The target was acylphosphatase, with the sequence: MIKQIKIKVYGQVQMVMFRDSVRRQAKKLGLTGWVKNEPDDTVQIFAEGDEEGLKELVKWCYNGPVLARVDKIDVEWGEATGKFDKFKIE

The starting antibody Fv, with its heavy chain (HC) and light chain (LC) each numbered sequentially, was: VH: EVQLLESGGGLVQPGGSLRLSCAASGFTFAYYAMYWVRQAPGKGLEWVSSISTSSSYIYYADSVKGRFTISRDNSKNTLYLQMNSLRAEDTAVYYCAREFTDDDDDDDDYWGQGTLVTVSS VL: DIQMTQSPSSLSASVGDRVTITCRASQSVLDFLNWYQQKPGKAPKLLIYAGSGLQSGVPSRFSGSGSGTDFTLTISSLQPEDFATYYCQQDIEYRLTFGQGTKLEIK

Here is the predicted structure of the unmutated complex.
């Protein structure tokens, strides 16, 4: 089933290639959407695609790239909009 | 037209202090991590310090830790470097740099022109 | 800290030559390695990102390759404007470490 997810990632997650790593994971999982830094030291992810692929992305985000330290994530599920055709860094 | 403009460099005696500023324009400053990088005359590039978007995560090279303080004011689009207990080996051109973004639309790097700090008796 | 070692430290070459510069990281940086060009009195200019990505506006004679710990910058046919100092730099983490530089001089 096609779903939407918003993930907010807290910790030492900027300046560690988090966004680029998310894009690579999303591409592997066939997901669309975007990832960006936020001015509150967090990384925000918006992803749409198959529910199982989105669950795998959430699982990956608990650890992130090799040198990140993820303290917590906030996850919010929703209905897919279908308006994204790729996954990009913003 | 992204611009980064460093200022505050000059001649100072060992043990002295200077405060560098980097004025940013042409982008939304609060969304970018920022860096200071220096280059001693005739030498290579050396990372000095990094700061996250709201300053919760700040990192320093071992050579400056305890003496330099990076900060930012997102309301003024300005990055700072407070340099205390300056030594001759701190003599360098100091660059501010914006976090590189590997994205389809904005994959450029941006560096200022640099400001020279000379530490000499 | 991730240490970056460039080889050679300096190199003399002629216009038209093929030039190769190497960079080795003390631990894997995956492909998160950049190459910069710097001319005297100027800020560094990004040439290659993510190991092999060619920055916009950079001539196609520049190319990057490698992953993990070993990386190469290649200039396929050296031009007069390519005489400069070249740096590799990892950005897998917040401690941006640079190679010591390779000065490319005219022969």
């Amino acid at each position: 089933m096609i779903k939407q997810i918003k993930i907010k990632v807290y910790g030492q997650v900027q300046m560690v290639m988090f966004r680029d790593s998310v894009r690579r994971q999303a591409k592997k999982l066939g997901l669309t959407g975007w990832v960006k830094n936020e001015p509150d030291d967090t990384v925000q992810i918006f992803a749409e695609g198959d529910e199982e692929g989105l669950k795998e992305l959430v699982k990956w985000c608990y650890n992130g790239p090799v040198l990140a330290r993820v303290d917590k994530i906030d996850v919010e599920w929703g209905e897919a909009t279908g308006k994204f055709d790729k996954f990009k860094i913003e | 037209e992204v611009q980064l403009l460093e200022s505050g460099g000059g001649l100072v005696q060992p043990g002295g202090s200077l405060r560098l500023s980097c004025a940013a324009s042409g982008f939304t400053f609060a969304y970018y991590a920022m860096y200071w990088v220096r280059q001693a005359p005739g030498k290579g590039l050396e990372w000095v310090s990094s700061i996250s978007t709201s300053s919760s995560y700040i990192y320093y090279a071992d050579s400056v830790k305890g003496r330099f303080t990076i900060s930012r004011d997102n309301s003024k689009n300005t990055l700072y470097l407070q340099m205390n207990s300056l030594r001759a080996e701190d003599t360098a051109v100091y660059y501010c740099a914006r976090e590189f973004t590997d994205d389809d639309d904005d994959d450029d790097d941006y560096w200022g022109q640099g400001t020279l700090v000379t530490v000499s008796s | 800290d991730i240490q970056m070692t460039q080889s050679p430290s300096s190199l003399s070459a002629s216009v038209g030559d093929r030039v190769t510069i190497t960079c080795r990281a003390s631990q894997s940086v995956l492909d998160f390695l950049n190459w910069y060009q710097q001319k005297p009195g100027k800020a560094p200019k990004l040439l290659i990102y993510a190991g092999s990505g060619l920055q916009s506006g950079v001539p196609s004679r520049f190319s990057g390759s490698g992953s993990g710990t070993d990386f190469t910058l290649t200039i396929s046919s050296l031009q007069p404007e390519d005489f400069a100092t070249y740096y590799c730099q990892q950005d897998i983490e917040y401690r941006l470490t640079f190679g010591q530089g390779t000065k490319l001089e005219i022969k």

All structures and changes in binding were predicted by computation, and none was confirmed by measurement.

With HC Y57R in place, the target was predicted to be engaged far worse than by the starting design, which remained the parent sequence. The CDR-H2 tyrosine had rested against target G11, Q12 and D41 and hydrogen-bonded to the G11 backbone. The variant could not be placed reliably, suggesting that a flexible cation was a poor substitute for the ring, even beside an aspartate.

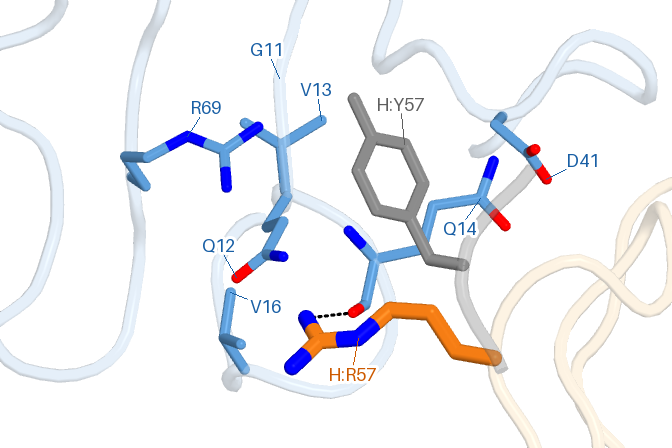
HC Y57R near target G11, Q12 and D41, with the old side chain gray, the new one orange and target residues blue. The close-ups each come from a single predicted structure, whose polar contacts are dashed; the text goes by what most predictions agree on, which may be fewer bonds.

Once HC Y59M was in the sequence, predicted affinity was far lower. This CDR-H2 tyrosine had hydrogen-bonded to target Q12 while lying against target M15. No dependable complex emerged, perhaps because methionine offered hydrophobic bulk without the ring or hydroxyl.

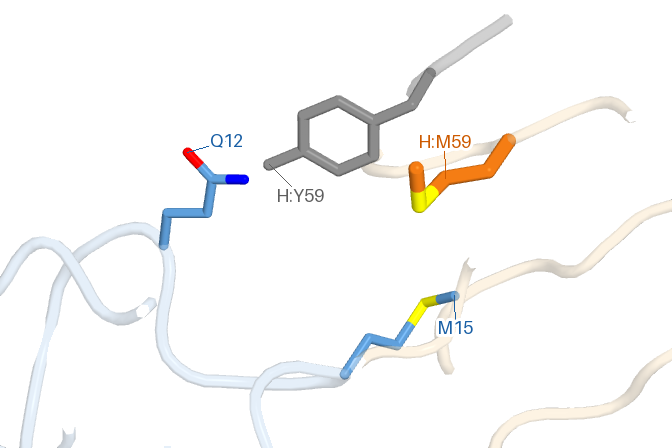
HC Y59M beside target Q12 and M15.

In the presence of HC Y57R+D102G, modelled binding appeared greatly diminished. Besides losing the tyrosine, the variant gave up a CDR-H3 carboxylate that had paired with target R23 but sat near the like charge of target D20. Any relief of repulsion failed to rescue HC Y57R, and the binding geometry was uncertain.

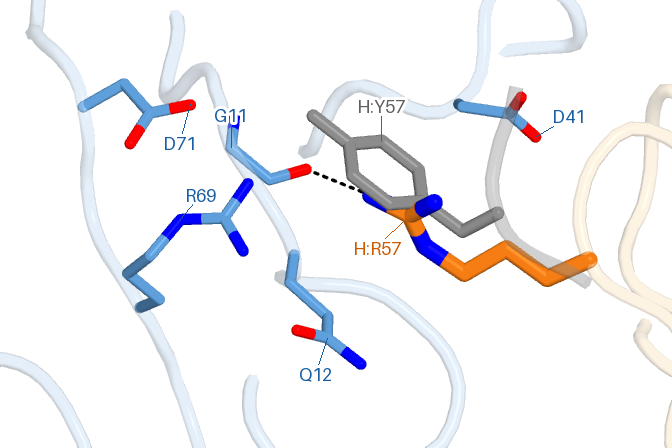
HC Y57R in the double variant, near target G11, Q12, D41 and R69.

With HC T101V in place, the target was predicted to be engaged about as well as by the parent sequence, which was kept. The CDR-H3 threonine had only grazed target R19 and I89. Valine, similar in shape but nonpolar, settled against I89 without evident benefit.

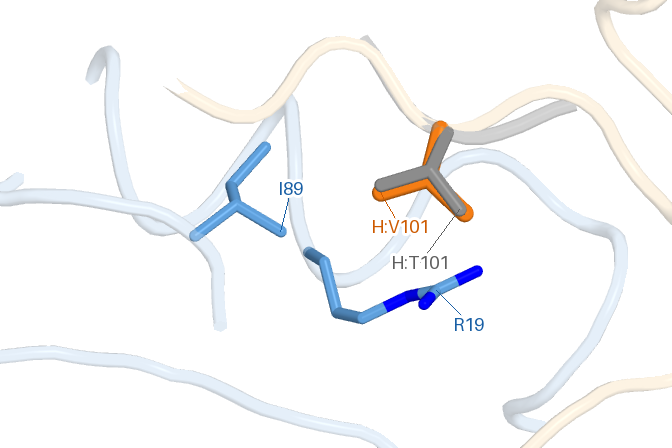
HC T101V beside target R19 and I89.

Once HC Y57G + LC F32L was introduced, computed affinity fell sharply. The pair removed the ring beside target G11 and Q12 as well as a CDR-L1 ring that had met target M17, D20 and R24. The variant had no trustworthy bound arrangement, and the two losses could not be weighed separately.

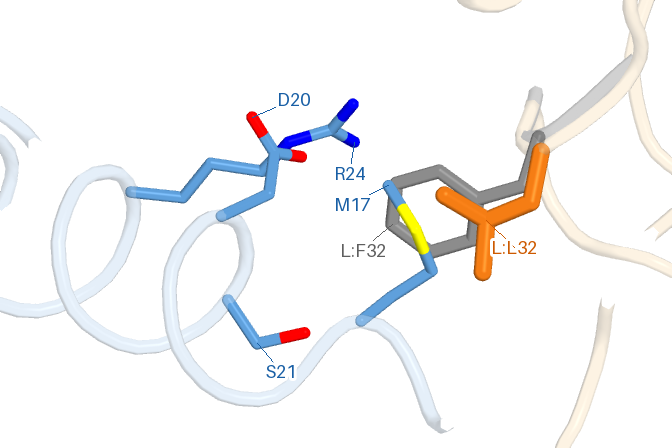
LC F32L, laid onto the earlier design's pose, near target M17, D20, S21 and R24.

In the presence of HC S54T+S55F, predicted binding was much diminished. In CDR-H2, HC S54 had touched target D40 and hydrogen-bonded to target D41 through both backbone and side chain, whereas HC S55 scarcely reached D41. Added branching and bulk may have crowded this loop, but the model was too uncertain to show it.

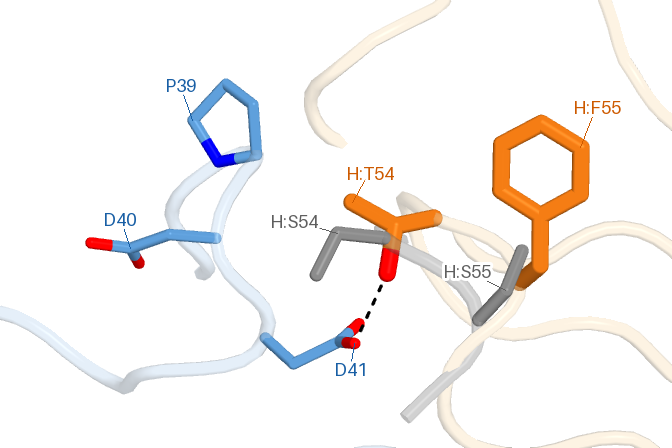
HC S54T+S55F beside target P39, D40 and D41.

With LC I92L in place, the modelled target was engaged worse than by the parent sequence. Both isomers leaned on target L67 from CDR-L3, although elsewhere HC S56 lost its packing against target D41. The position of the side-chain branch may have influenced how the Fv was seated.

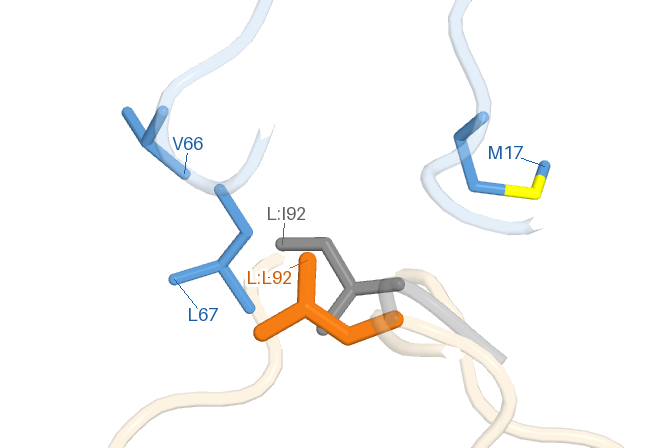
LC I92L near target M17, V66 and L67.

Once LC Y94F was in the sequence, affinity was expected to be far lower. The CDR-L3 tyrosine had held target M15 through packing and a backbone-to-backbone hydrogen bond. Phenylalanine could in principle do both, so these contacts did not explain why no convincing complex formed.

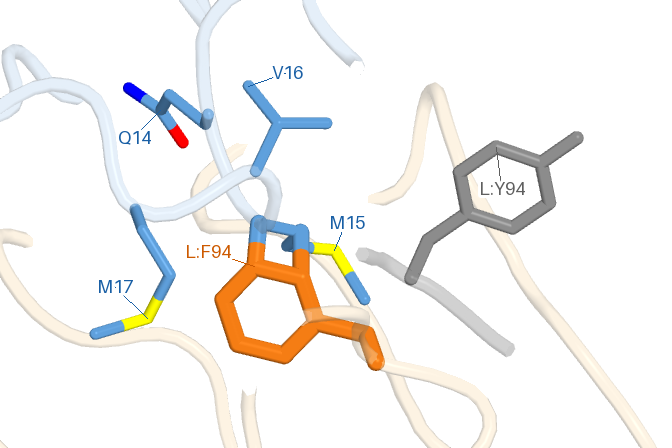
LC Y94F beside target Q14, M15, V16 and M17.

In the presence of LC D91N, modelled binding appeared enhanced, and this variant became the parent sequence. The CDR-L3 residue only skimmed target M17 before and after. Removing a charge beside a nonpolar side chain may have lowered the cost of shedding water, though no new contact accounted for the gain.

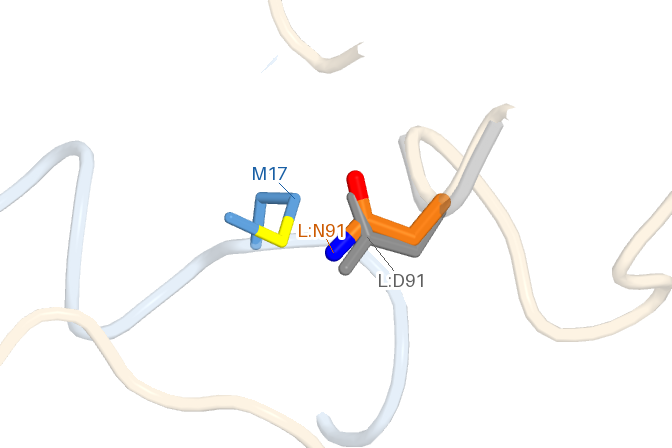
LC D91N beside target M17.

With HC S54N in place, the target was predicted to be engaged better than by the parent sequence, and the replacement was carried forward. Asparagine gave up the side-chain hydrogen bond to target D41, kept the backbone one, and extended its packing from target D40 to P39 and D41. This fit apparently outweighed the loss of salt bridges from HC D104 and D105 to target K86 and K88, respectively.

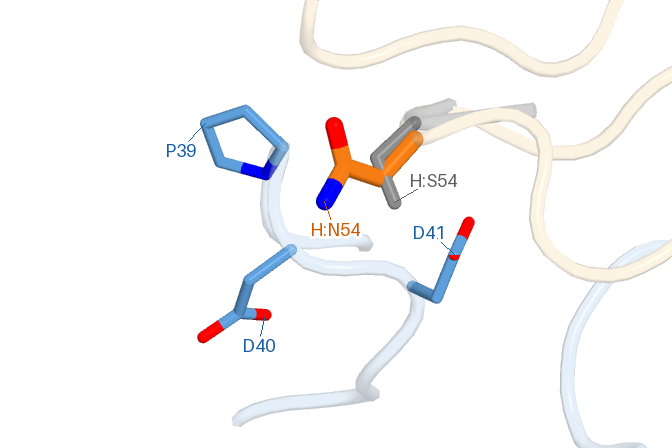
HC S54N beside target P39, D40 and D41.

Once HC N54K was introduced, predicted affinity was essentially unchanged, so asparagine stayed. Lysine retained the packing against target D40 and D41 and the backbone bond to D41, but lost target P39. It formed no salt bridge despite its acidic neighbours.

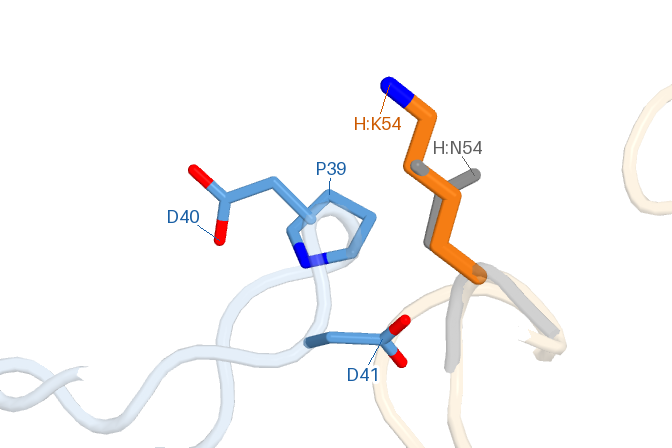
HC N54K beside target P39, D40 and D41.

In the presence of LC F32Y, computed binding appeared largely unaffected, and the parent sequence stood. The ring still lay against target M17 and R24, and tyrosine added packing with target D20 and hydrogen bonds to target D20 and S21. Those bonds may merely have replaced comparable ones to water.

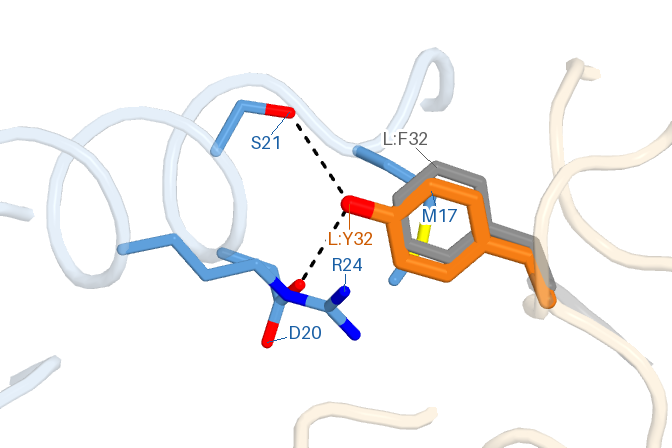
LC F32Y among target M17, D20, S21 and R24.

With LC F32I+Y94I in place, the target was predicted to be engaged worse than by the parent sequence. LC I32 reached target M17 but no longer R24, while LC I94 kept target V16 but lost both the packing and the backbone bond with M15. HC Y31 and Y57 also shed some packing, although HC D104 regained target K86 and HC D102 escaped the like charge of target D20. The isoleucines probably covered this surface less fully than the rings, but neither was tested alone.

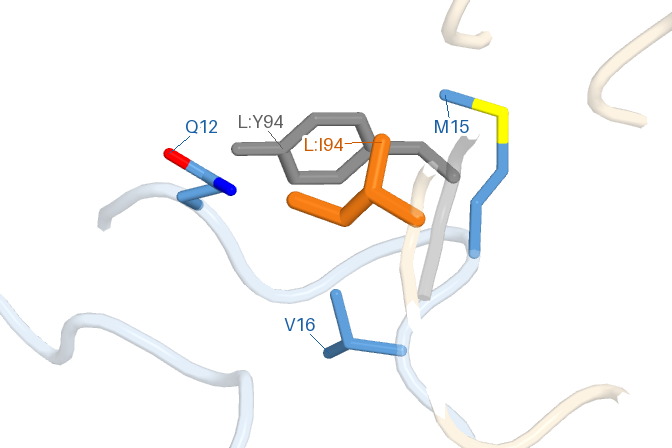
LC Y94I near target Q12, M15 and V16.

Once HC N54G+D102S was in the sequence, predicted affinity was higher, and both replacements entered the parent sequence. Glycine traded side-chain packing for a backbone-to-backbone hydrogen bond with target P39, keeping its bond to target D41. Serine surrendered the salt bridge and packing with target R23 but retained the backbone bond, and it hydrogen-bonded to target D20 where aspartate had faced a like charge. Backbone freedom, relieved repulsion or both could have been responsible.

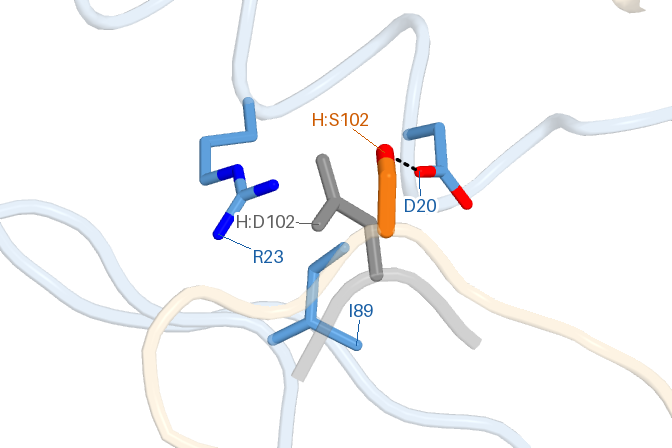
HC D102S near target D20, R23 and I89.

In the presence of HC Y32T, modelled binding appeared enhanced, and the replacement was retained. Neither residue at this CDR-H1 position made lasting contact with the target. Elsewhere, HC F100 and LC N91 closed against target M17 and HC T101 hydrogen-bonded to target D20, while HC D103 lost a salt bridge to target R23. The smaller side chain may have acted indirectly, letting CDR-H3 settle differently.

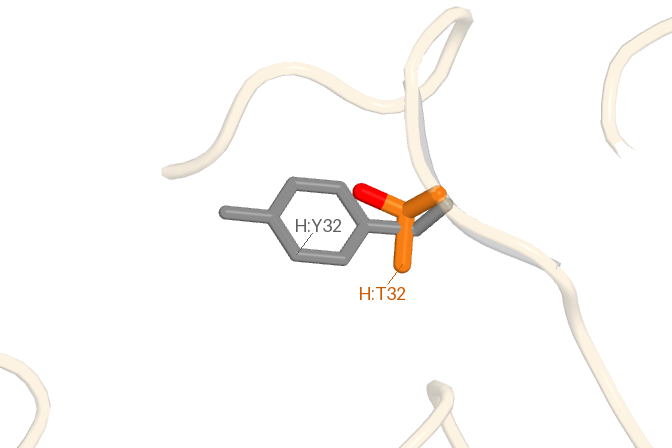
HC Y32T, with no target residue close enough to be drawn.

With LC D31N in place, the target was predicted to be engaged about as well as by the parent sequence, which was kept. The CDR-L1 salt bridge to target R24 became a hydrogen bond, and LC F32 lost its packing against that arginine. A neutral polar partner therefore seemed sufficient here.

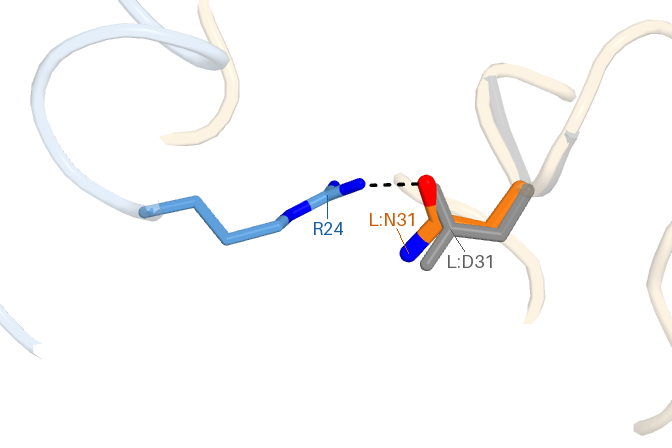
LC D31N beside target R24.

The best design combined HC Y32T+S54G+D102S with LC D91N and was predicted to bind far better than the start. Its sequence was: VH: EVQLLESGGGLVQPGGSLRLSCAASGFTFAYTAMYWVRQAPGKGLEWVSSISTGSSYIYYADSVKGRFTISRDNSKNTLYLQMNSLRAEDTAVYYCAREFTSDDDDDDDYWGQGTLVTVSS VL: DIQMTQSPSSLSASVGDRVTITCRASQSVLDFLNWYQQKPGKAPKLLIYAGSGLQSGVPSRFSGSGSGTDFTLTISSLQPEDFATYYCQQNIEYRLTFGQGTKLEIK

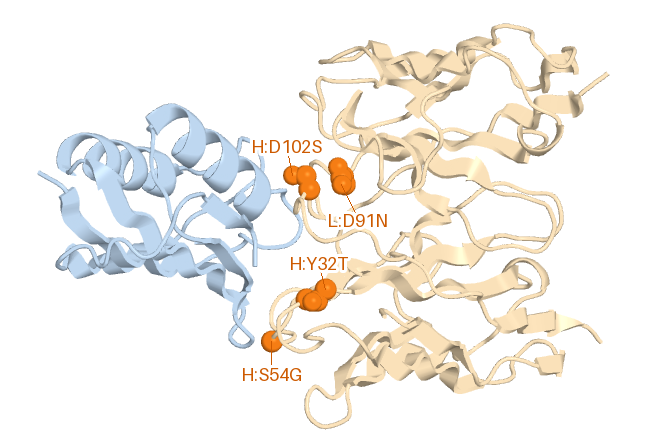
The whole final complex, with the target pale blue, the binder pale orange and side chains that differ from the start as orange spheres.

The predictions favored a binder that enclosed target M15 with HC A33, Y35, S50, Y59 and E99 and LC Y94, and that hydrogen-bonded to the target segment from E38 to D41 through HC residues 52 to 56. At HC 54, the backbone bond to target D41 persisted with asparagine, lysine or glycine, and the serine hydroxyl was dispensable. Around target M17, the preferred arrangement had rings at HC 100 and LC 32 and a neutral amide at LC 91, while isoleucine at LC 92 met target L67. HC E99 paired with target R19, small hydroxyl-bearing residues at HC 101 and 102 faced target D20, and threonine was preferred to tyrosine at HC 32.

The predictions argued against the replacements tried for the tyrosines at HC 57, HC 59 and LC 94, and against enlarging HC 54 and 55 together. Extra hydrogen bonds or a complementary charge were not enough in themselves. The favored designs kept their aromatic contacts and carried less negative charge near target M17 and D20.